The target was GEO12082p1 from Drosophila: MFRRTNADPVIRQFILRTAVLNYLGKSLREQYNEYCLLRTQHENIRLKTASDQELEDLPTLSELFEMQQLKTAATHRLLMREYQELLAYMMDKSDLWDSQEYFKAKSALGAAIHNLRVCAPTKPMD

The starting binder was a nanobody, numbered sequentially along its chain: QVQLQESGGGLVQAGGSLRLSCAASGTSVSILAVGWYRQAPGKERELVAGILLFGYTKYADSVKSRFTISRDNAKNTVYLQMNSLKPEDTAVYYCAAFDVEELSDFYWGQGTQVTVSS

All structures and binding outcomes here came from computation, and none was measured.

The first step changed E to D at position 102, in the binder's CDR3, and the variant was predicted to bind about as strongly as the starting design, which remained the parent. Neither side chain made steady contact with the target, and the mutation kept the negative charge.

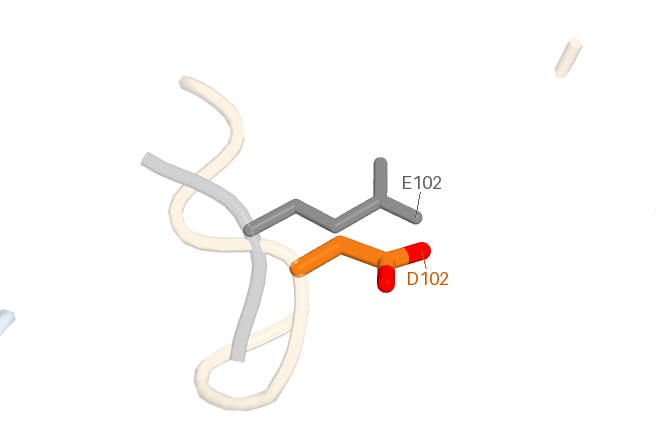
E to D at position 102, with no target residue near enough to draw; close-ups show old side chains in gray, new ones in orange and target residues in blue. In every panel, a dashed line is a polar contact in that particular model; a bond that most other predictions lack is treated as absent in the text.

In CDR2, L to W at position 53 greatly weakened predicted binding and was dropped. The leucine had rested on target I113, whereas the tryptophan variant could not be placed reliably. The large indole may not have fitted there.

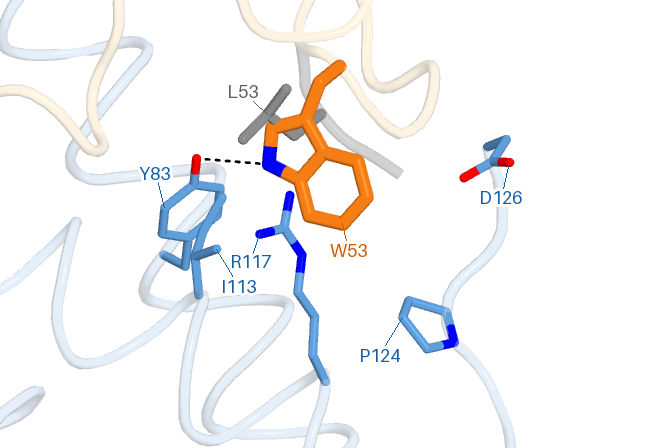
L to W at position 53, with target Y83, I113 and R117.

Against the target, Y to R at position 56, E to D at 102 and F to M at 106 made for an essentially unchanged binder in the model, so the parent stayed. In CDR2, R56 kept the tyrosine's contact with target Q84 and added a salt bridge to E85. In CDR3, M106 kept target W97 but lost M91, and D102 made no steady contact. Binder F54 and V100 also lost target Y83 and I113, respectively, so gains and losses may have cancelled.

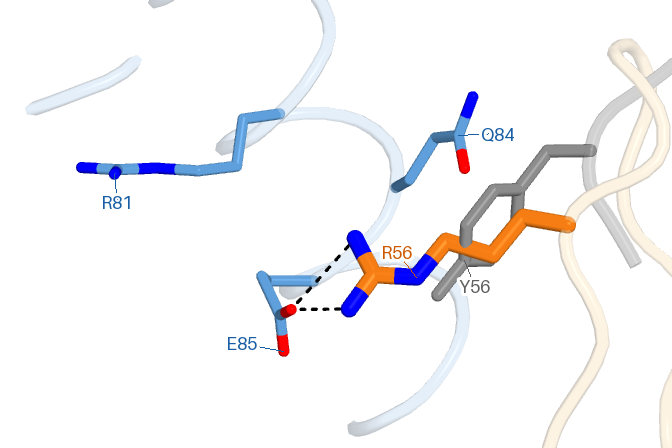
Y to R at position 56, with target R81, Q84 and E85.

The variant with A to F at position 33, L to Y at 52 and K to H at 58 was expected to bind far less strongly and was discarded. It had no dependable pose. In the parent, CDR1's A33 and CDR2's L52 both lay against target L87, while K58 grazed A88. The added rings may have crowded that helix, though no single mutation could be blamed.

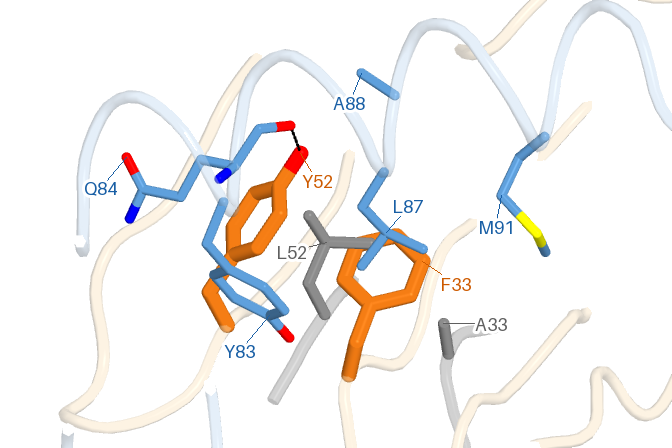
L to Y at position 52 and A to F at 33, with target Q84, L87 and M91.

In CDR3, V to F at position 100 left predicted binding about as it was and was not kept. The ring retained valine's contacts with target L87, L109 and I113 and also reached G110. This hydrophobic patch apparently accepted more bulk without rewarding it.

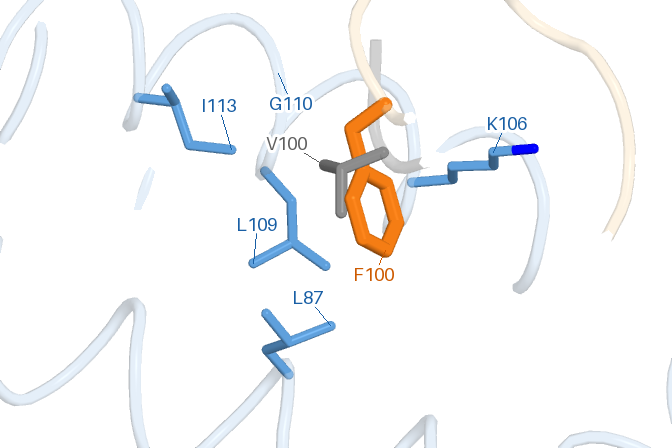
V to F at position 100, with target L87, L109, G110 and I113.

E to A at position 102 made for a better binder in the prediction and gave a new parent. Neither residue touched the target steadily, so contacts did not explain the gain. Since aspartate had changed little, removing the charge may have mattered.

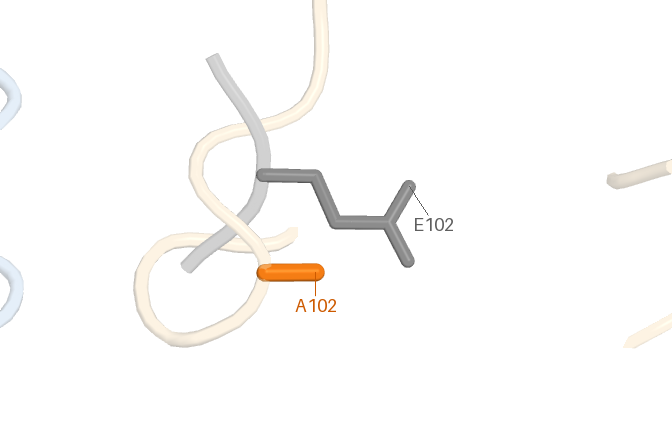
E to A at position 102, with no target residue close enough to show.

The variant with L to S at position 52 was predicted to bind more strongly and became the parent. Leucine had packed against target Q84 and L87, while serine hydrogen-bonded to Q84. A small polar group may have suited that amide better, even though binder V100 lost target L87, and binder F106 and W108 lost target W97.

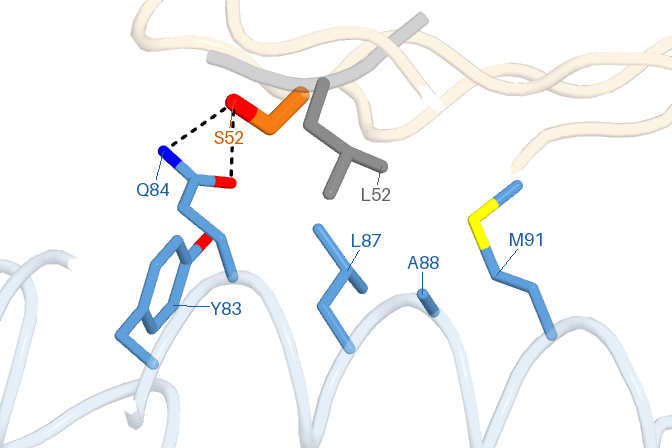
L to S at position 52, with target Q84, L87 and M91.

Together in CDR2, L to R at position 53, F to L at 54 and Y to K at 56 sharply weakened modelled binding and were dropped. No reliable pose emerged. In the parent, L53 had met target I113, F54 had covered M80, Y83, I113 and L116, and Y56 had met Q84. Trading rings and a leucine for charges and a smaller side chain plausibly spoiled this largely hydrophobic fit.

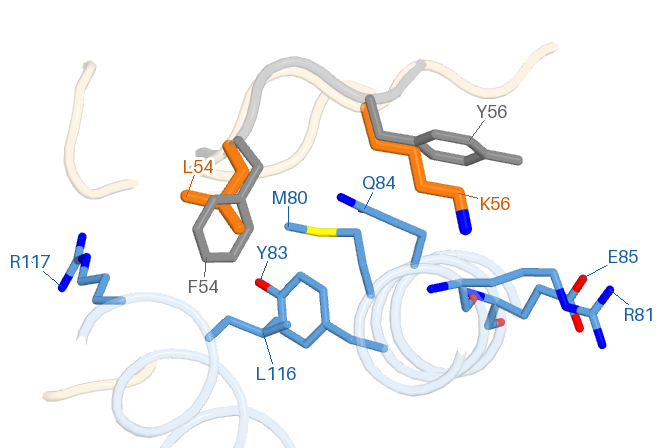
F to L at position 54 and Y to K at 56, overlaid on the parent's pose, with target M80, Y83, Q84 and L116.

V to T at position 34 with K to F at 58 made for a better predicted binder, and both were carried forward. Position 34, in CDR1, only brushed target M91 before and after. Where lysine had met only target A88, F58 spread across L87, A88 and M91, a nonpolar surface suited to a ring. Binder F98 also gained target M91, and binder Y37 and F106 gained W97. The contacts pointed to F58, although it was not tested alone.

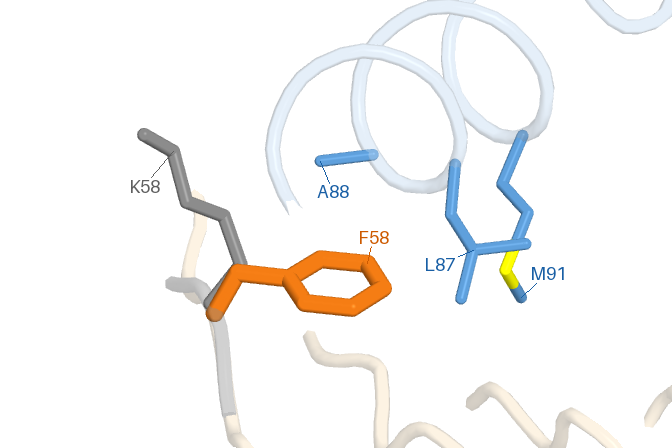
K to F at position 58, with target L87, A88 and M91.

The variant with D to G at position 105, in CDR3, was expected to bind about as strongly as the parent and was not kept. Both residues only skimmed target K106. Among other shifts, binder A102 gained a backbone hydrogen bond to K106, while binder E101 lost its salt bridge to target R117.

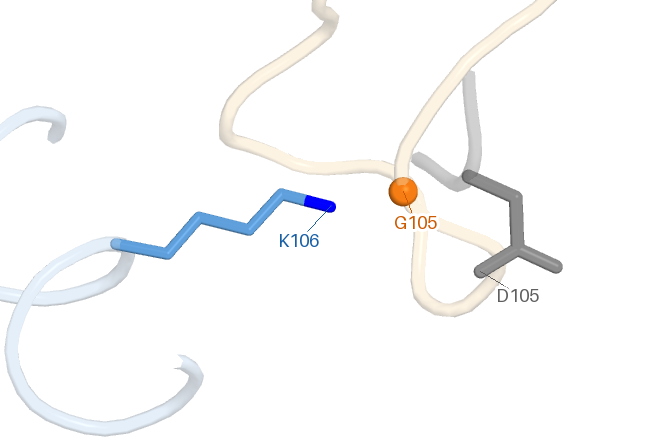
D to G at position 105, with target K106.

In CDR2, Y to K at position 56 with F to N at 58 greatly weakened predicted binding, so the parent stayed. K56 kept target Q84 but lost M80, and N58 kept A88 but lost L87 and M91. Both polar replacements gave up hydrophobic contacts, which probably contributed.

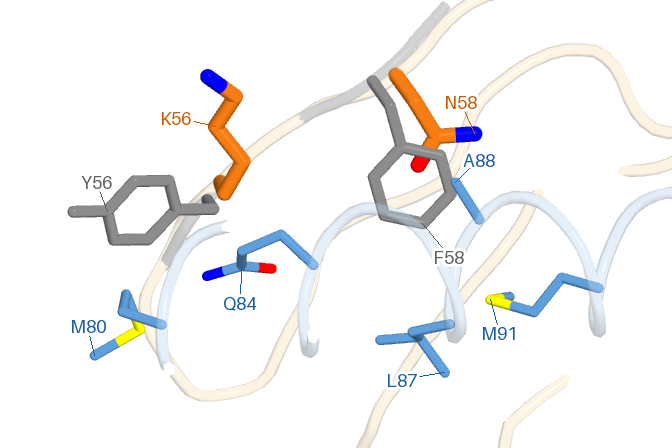
F to N at position 58 and Y to K at 56, with target M80, Q84, L87, A88 and M91.

F to G at position 58 made for a much worse binder in the model and was discarded. Without a side chain, the position lost its hold on target L87, A88 and M91. Binder F98 lost target M91 and binder L47 lost D92, and new CDR3 contacts evidently did not compensate.

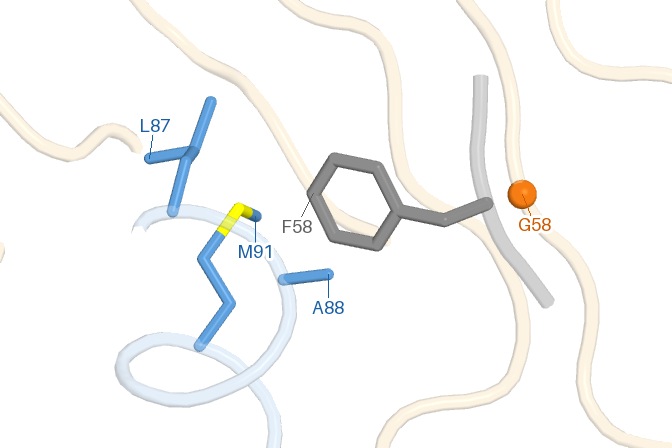
F to G at position 58, with target L87, A88 and M91.

The variant with F to L at position 58 was predicted to bind far less strongly and was dropped. Leucine reached only target A88, and binder F98 lost target M90 and M91. Hydrophobicity alone thus seemed insufficient, and the site probably needed the ring's breadth.

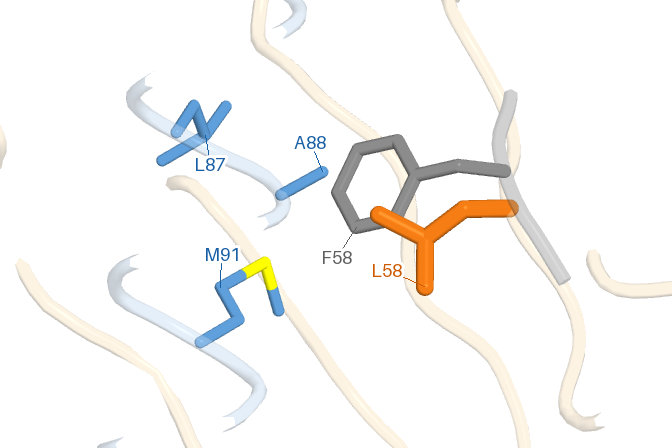
F to L at position 58, with target L87, A88 and M91.

In CDR1, G to D at position 35 severely weakened computed binding and was not kept. Glycine had sat just within reach of target M91, and the variant had no trustworthy pose. A carboxylate was probably hard to accommodate beside that nonpolar side chain.

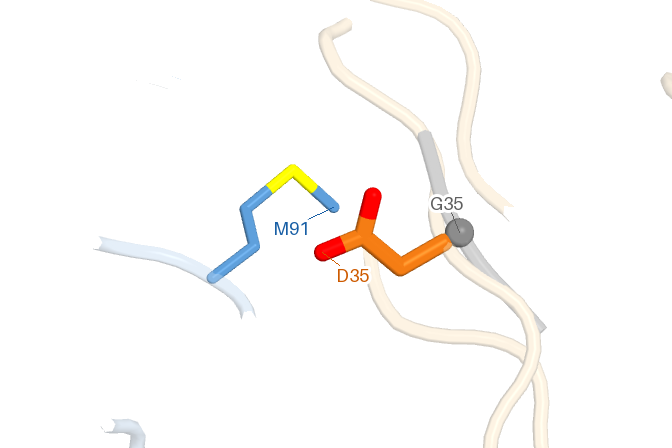
G to D at position 35, overlaid on the parent's pose, with target M91.

F to H at position 54 made for a comparable binder in the prediction, and the parent stayed. Histidine kept target M80 and Y83 and hydrogen-bonded to Y83, perhaps offsetting the loss of phenylalanine's contacts with I113 and L116.

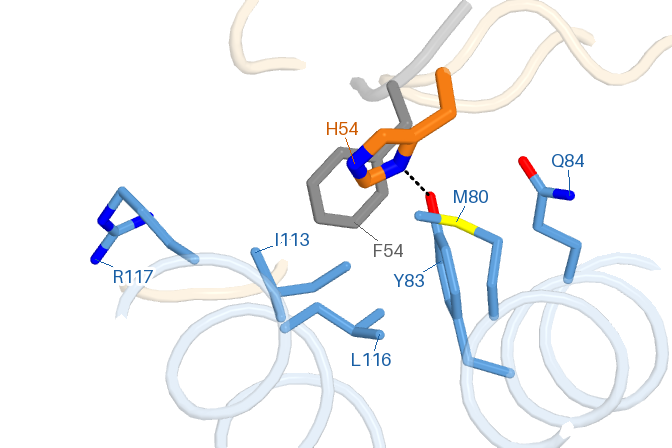
F to H at position 54, with target M80, Y83, I113 and L116.

The variant with S to G at position 30, D to G at 105 and F to L at 106 was expected to bind more strongly and became the parent. Position 30, in CDR1, had no steady contact either way. Position 105 went from brushing target K106 to brushing W97, and L106 lay against target S94 instead of W97. Binder F98 gained target Y102 and L109, and binder V100 gained K106, although the salt bridge to target R117 and some packing were lost. The glycine at 105 had done little alone, so the gain probably involved the other mutations or the combination.

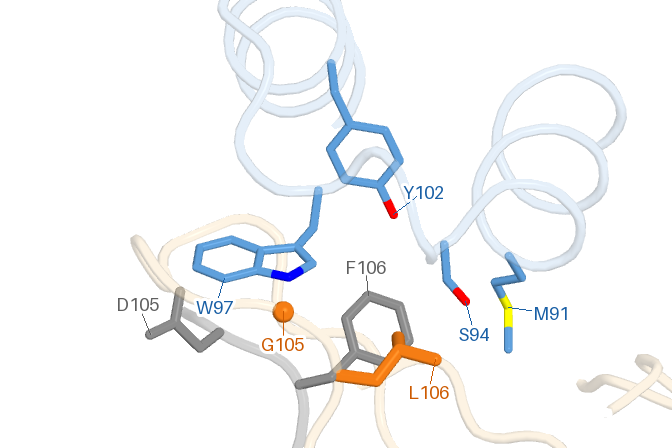
F to L at position 106 and D to G at 105, with target S94, W97 and Y102.

V to S at position 29, I to V at 31 and L to T at 53 left predicted binding roughly as it was and were not kept. The CDR1 positions had no steady contacts before or after, and T53 only grazed target I113, where leucine had packed, and R117. Binder L32 moved onto target L87, L109 and I113, possibly balancing contacts lost by binder F58, F98 and V100.

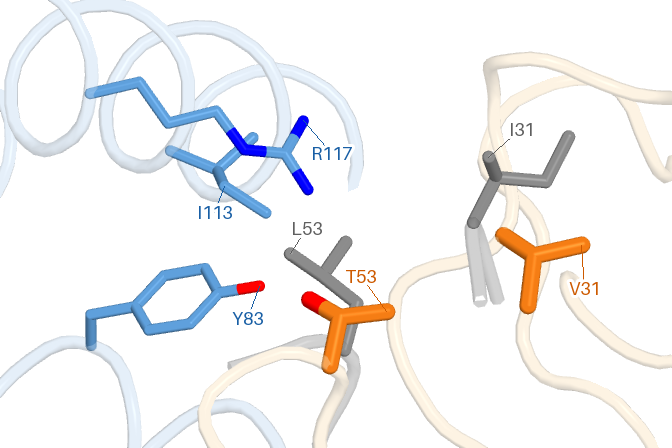
L to T at position 53 and I to V at 31, with target Y83, I113 and R117.

L to T at position 53 with L to P at 103 made for a worse predicted binder, and both were dropped. T53 exchanged packing on target I113 for a hydrogen bond to Y83. In CDR3, proline scarcely reached target F103, where leucine had rested, and binder V100 lost target K106. Threonine had been tolerated in the previous step, making proline the likelier cause, though it was not isolated.

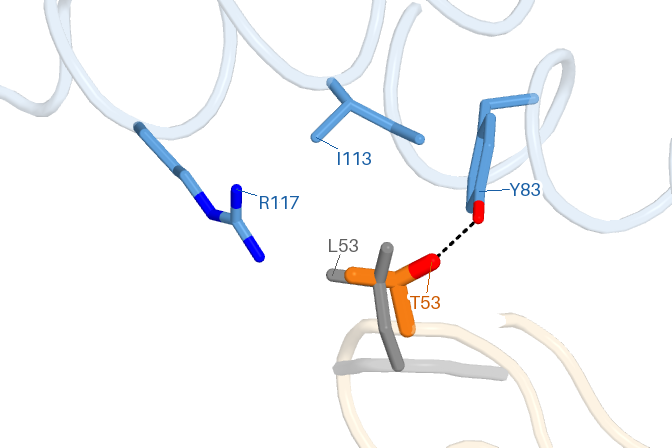
L to T at position 53, with target Y83, I113 and R117.

The best design carried G30, T34, S52, F58, A102, G105 and L106, had a confidently modelled interface and was predicted to bind far better than the start: QVQLQESGGGLVQAGGSLRLSCAASGTSVGILATGWYRQAPGKERELVAGISLFGYTFYADSVKSRFTISRDNAKNTVYLQMNSLKPEDTAVYYCAAFDVEALSGLYWGQGTQVTVSS

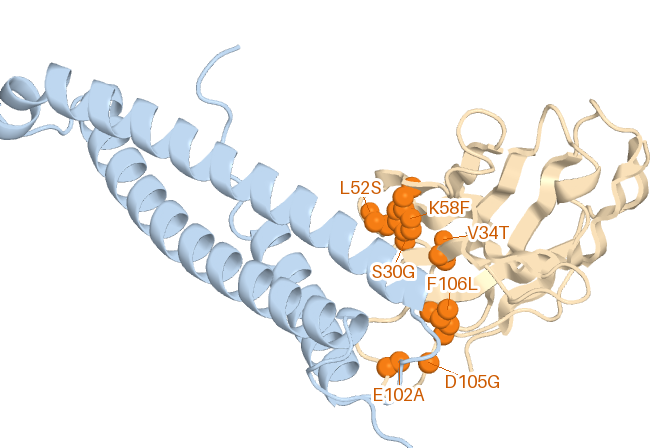
The final complex, with the target in pale blue, the binder in pale orange and side chains that differ from the start as orange spheres.

Overall, the predictions favored broad hydrophobic cover of the target's helices. Target L87, A88 and M91 were best served by phenylalanine at binder position 58. Binder F98 and V100 covered the stretch from target L87 to I113, and a ring at binder position 54, either F or H, sat on target M80 and Y83. Binder L103 rested on target F103, while hydrogen bonds linked binder Y37 to the backbone of target M91 and the CDR3 backbone to target K106.

In the binder, the predictions also favored serine at 52 and alanine over an acid at 102, while salt bridges to target E85 or R117 showed no clear benefit. They argued against tryptophan at 53, aspartate at 35 and losing the ring at 58. With less certainty, because the mutations came in groups, they also disfavored added bulk at 33 and 52, lysine at 56 and proline at 103.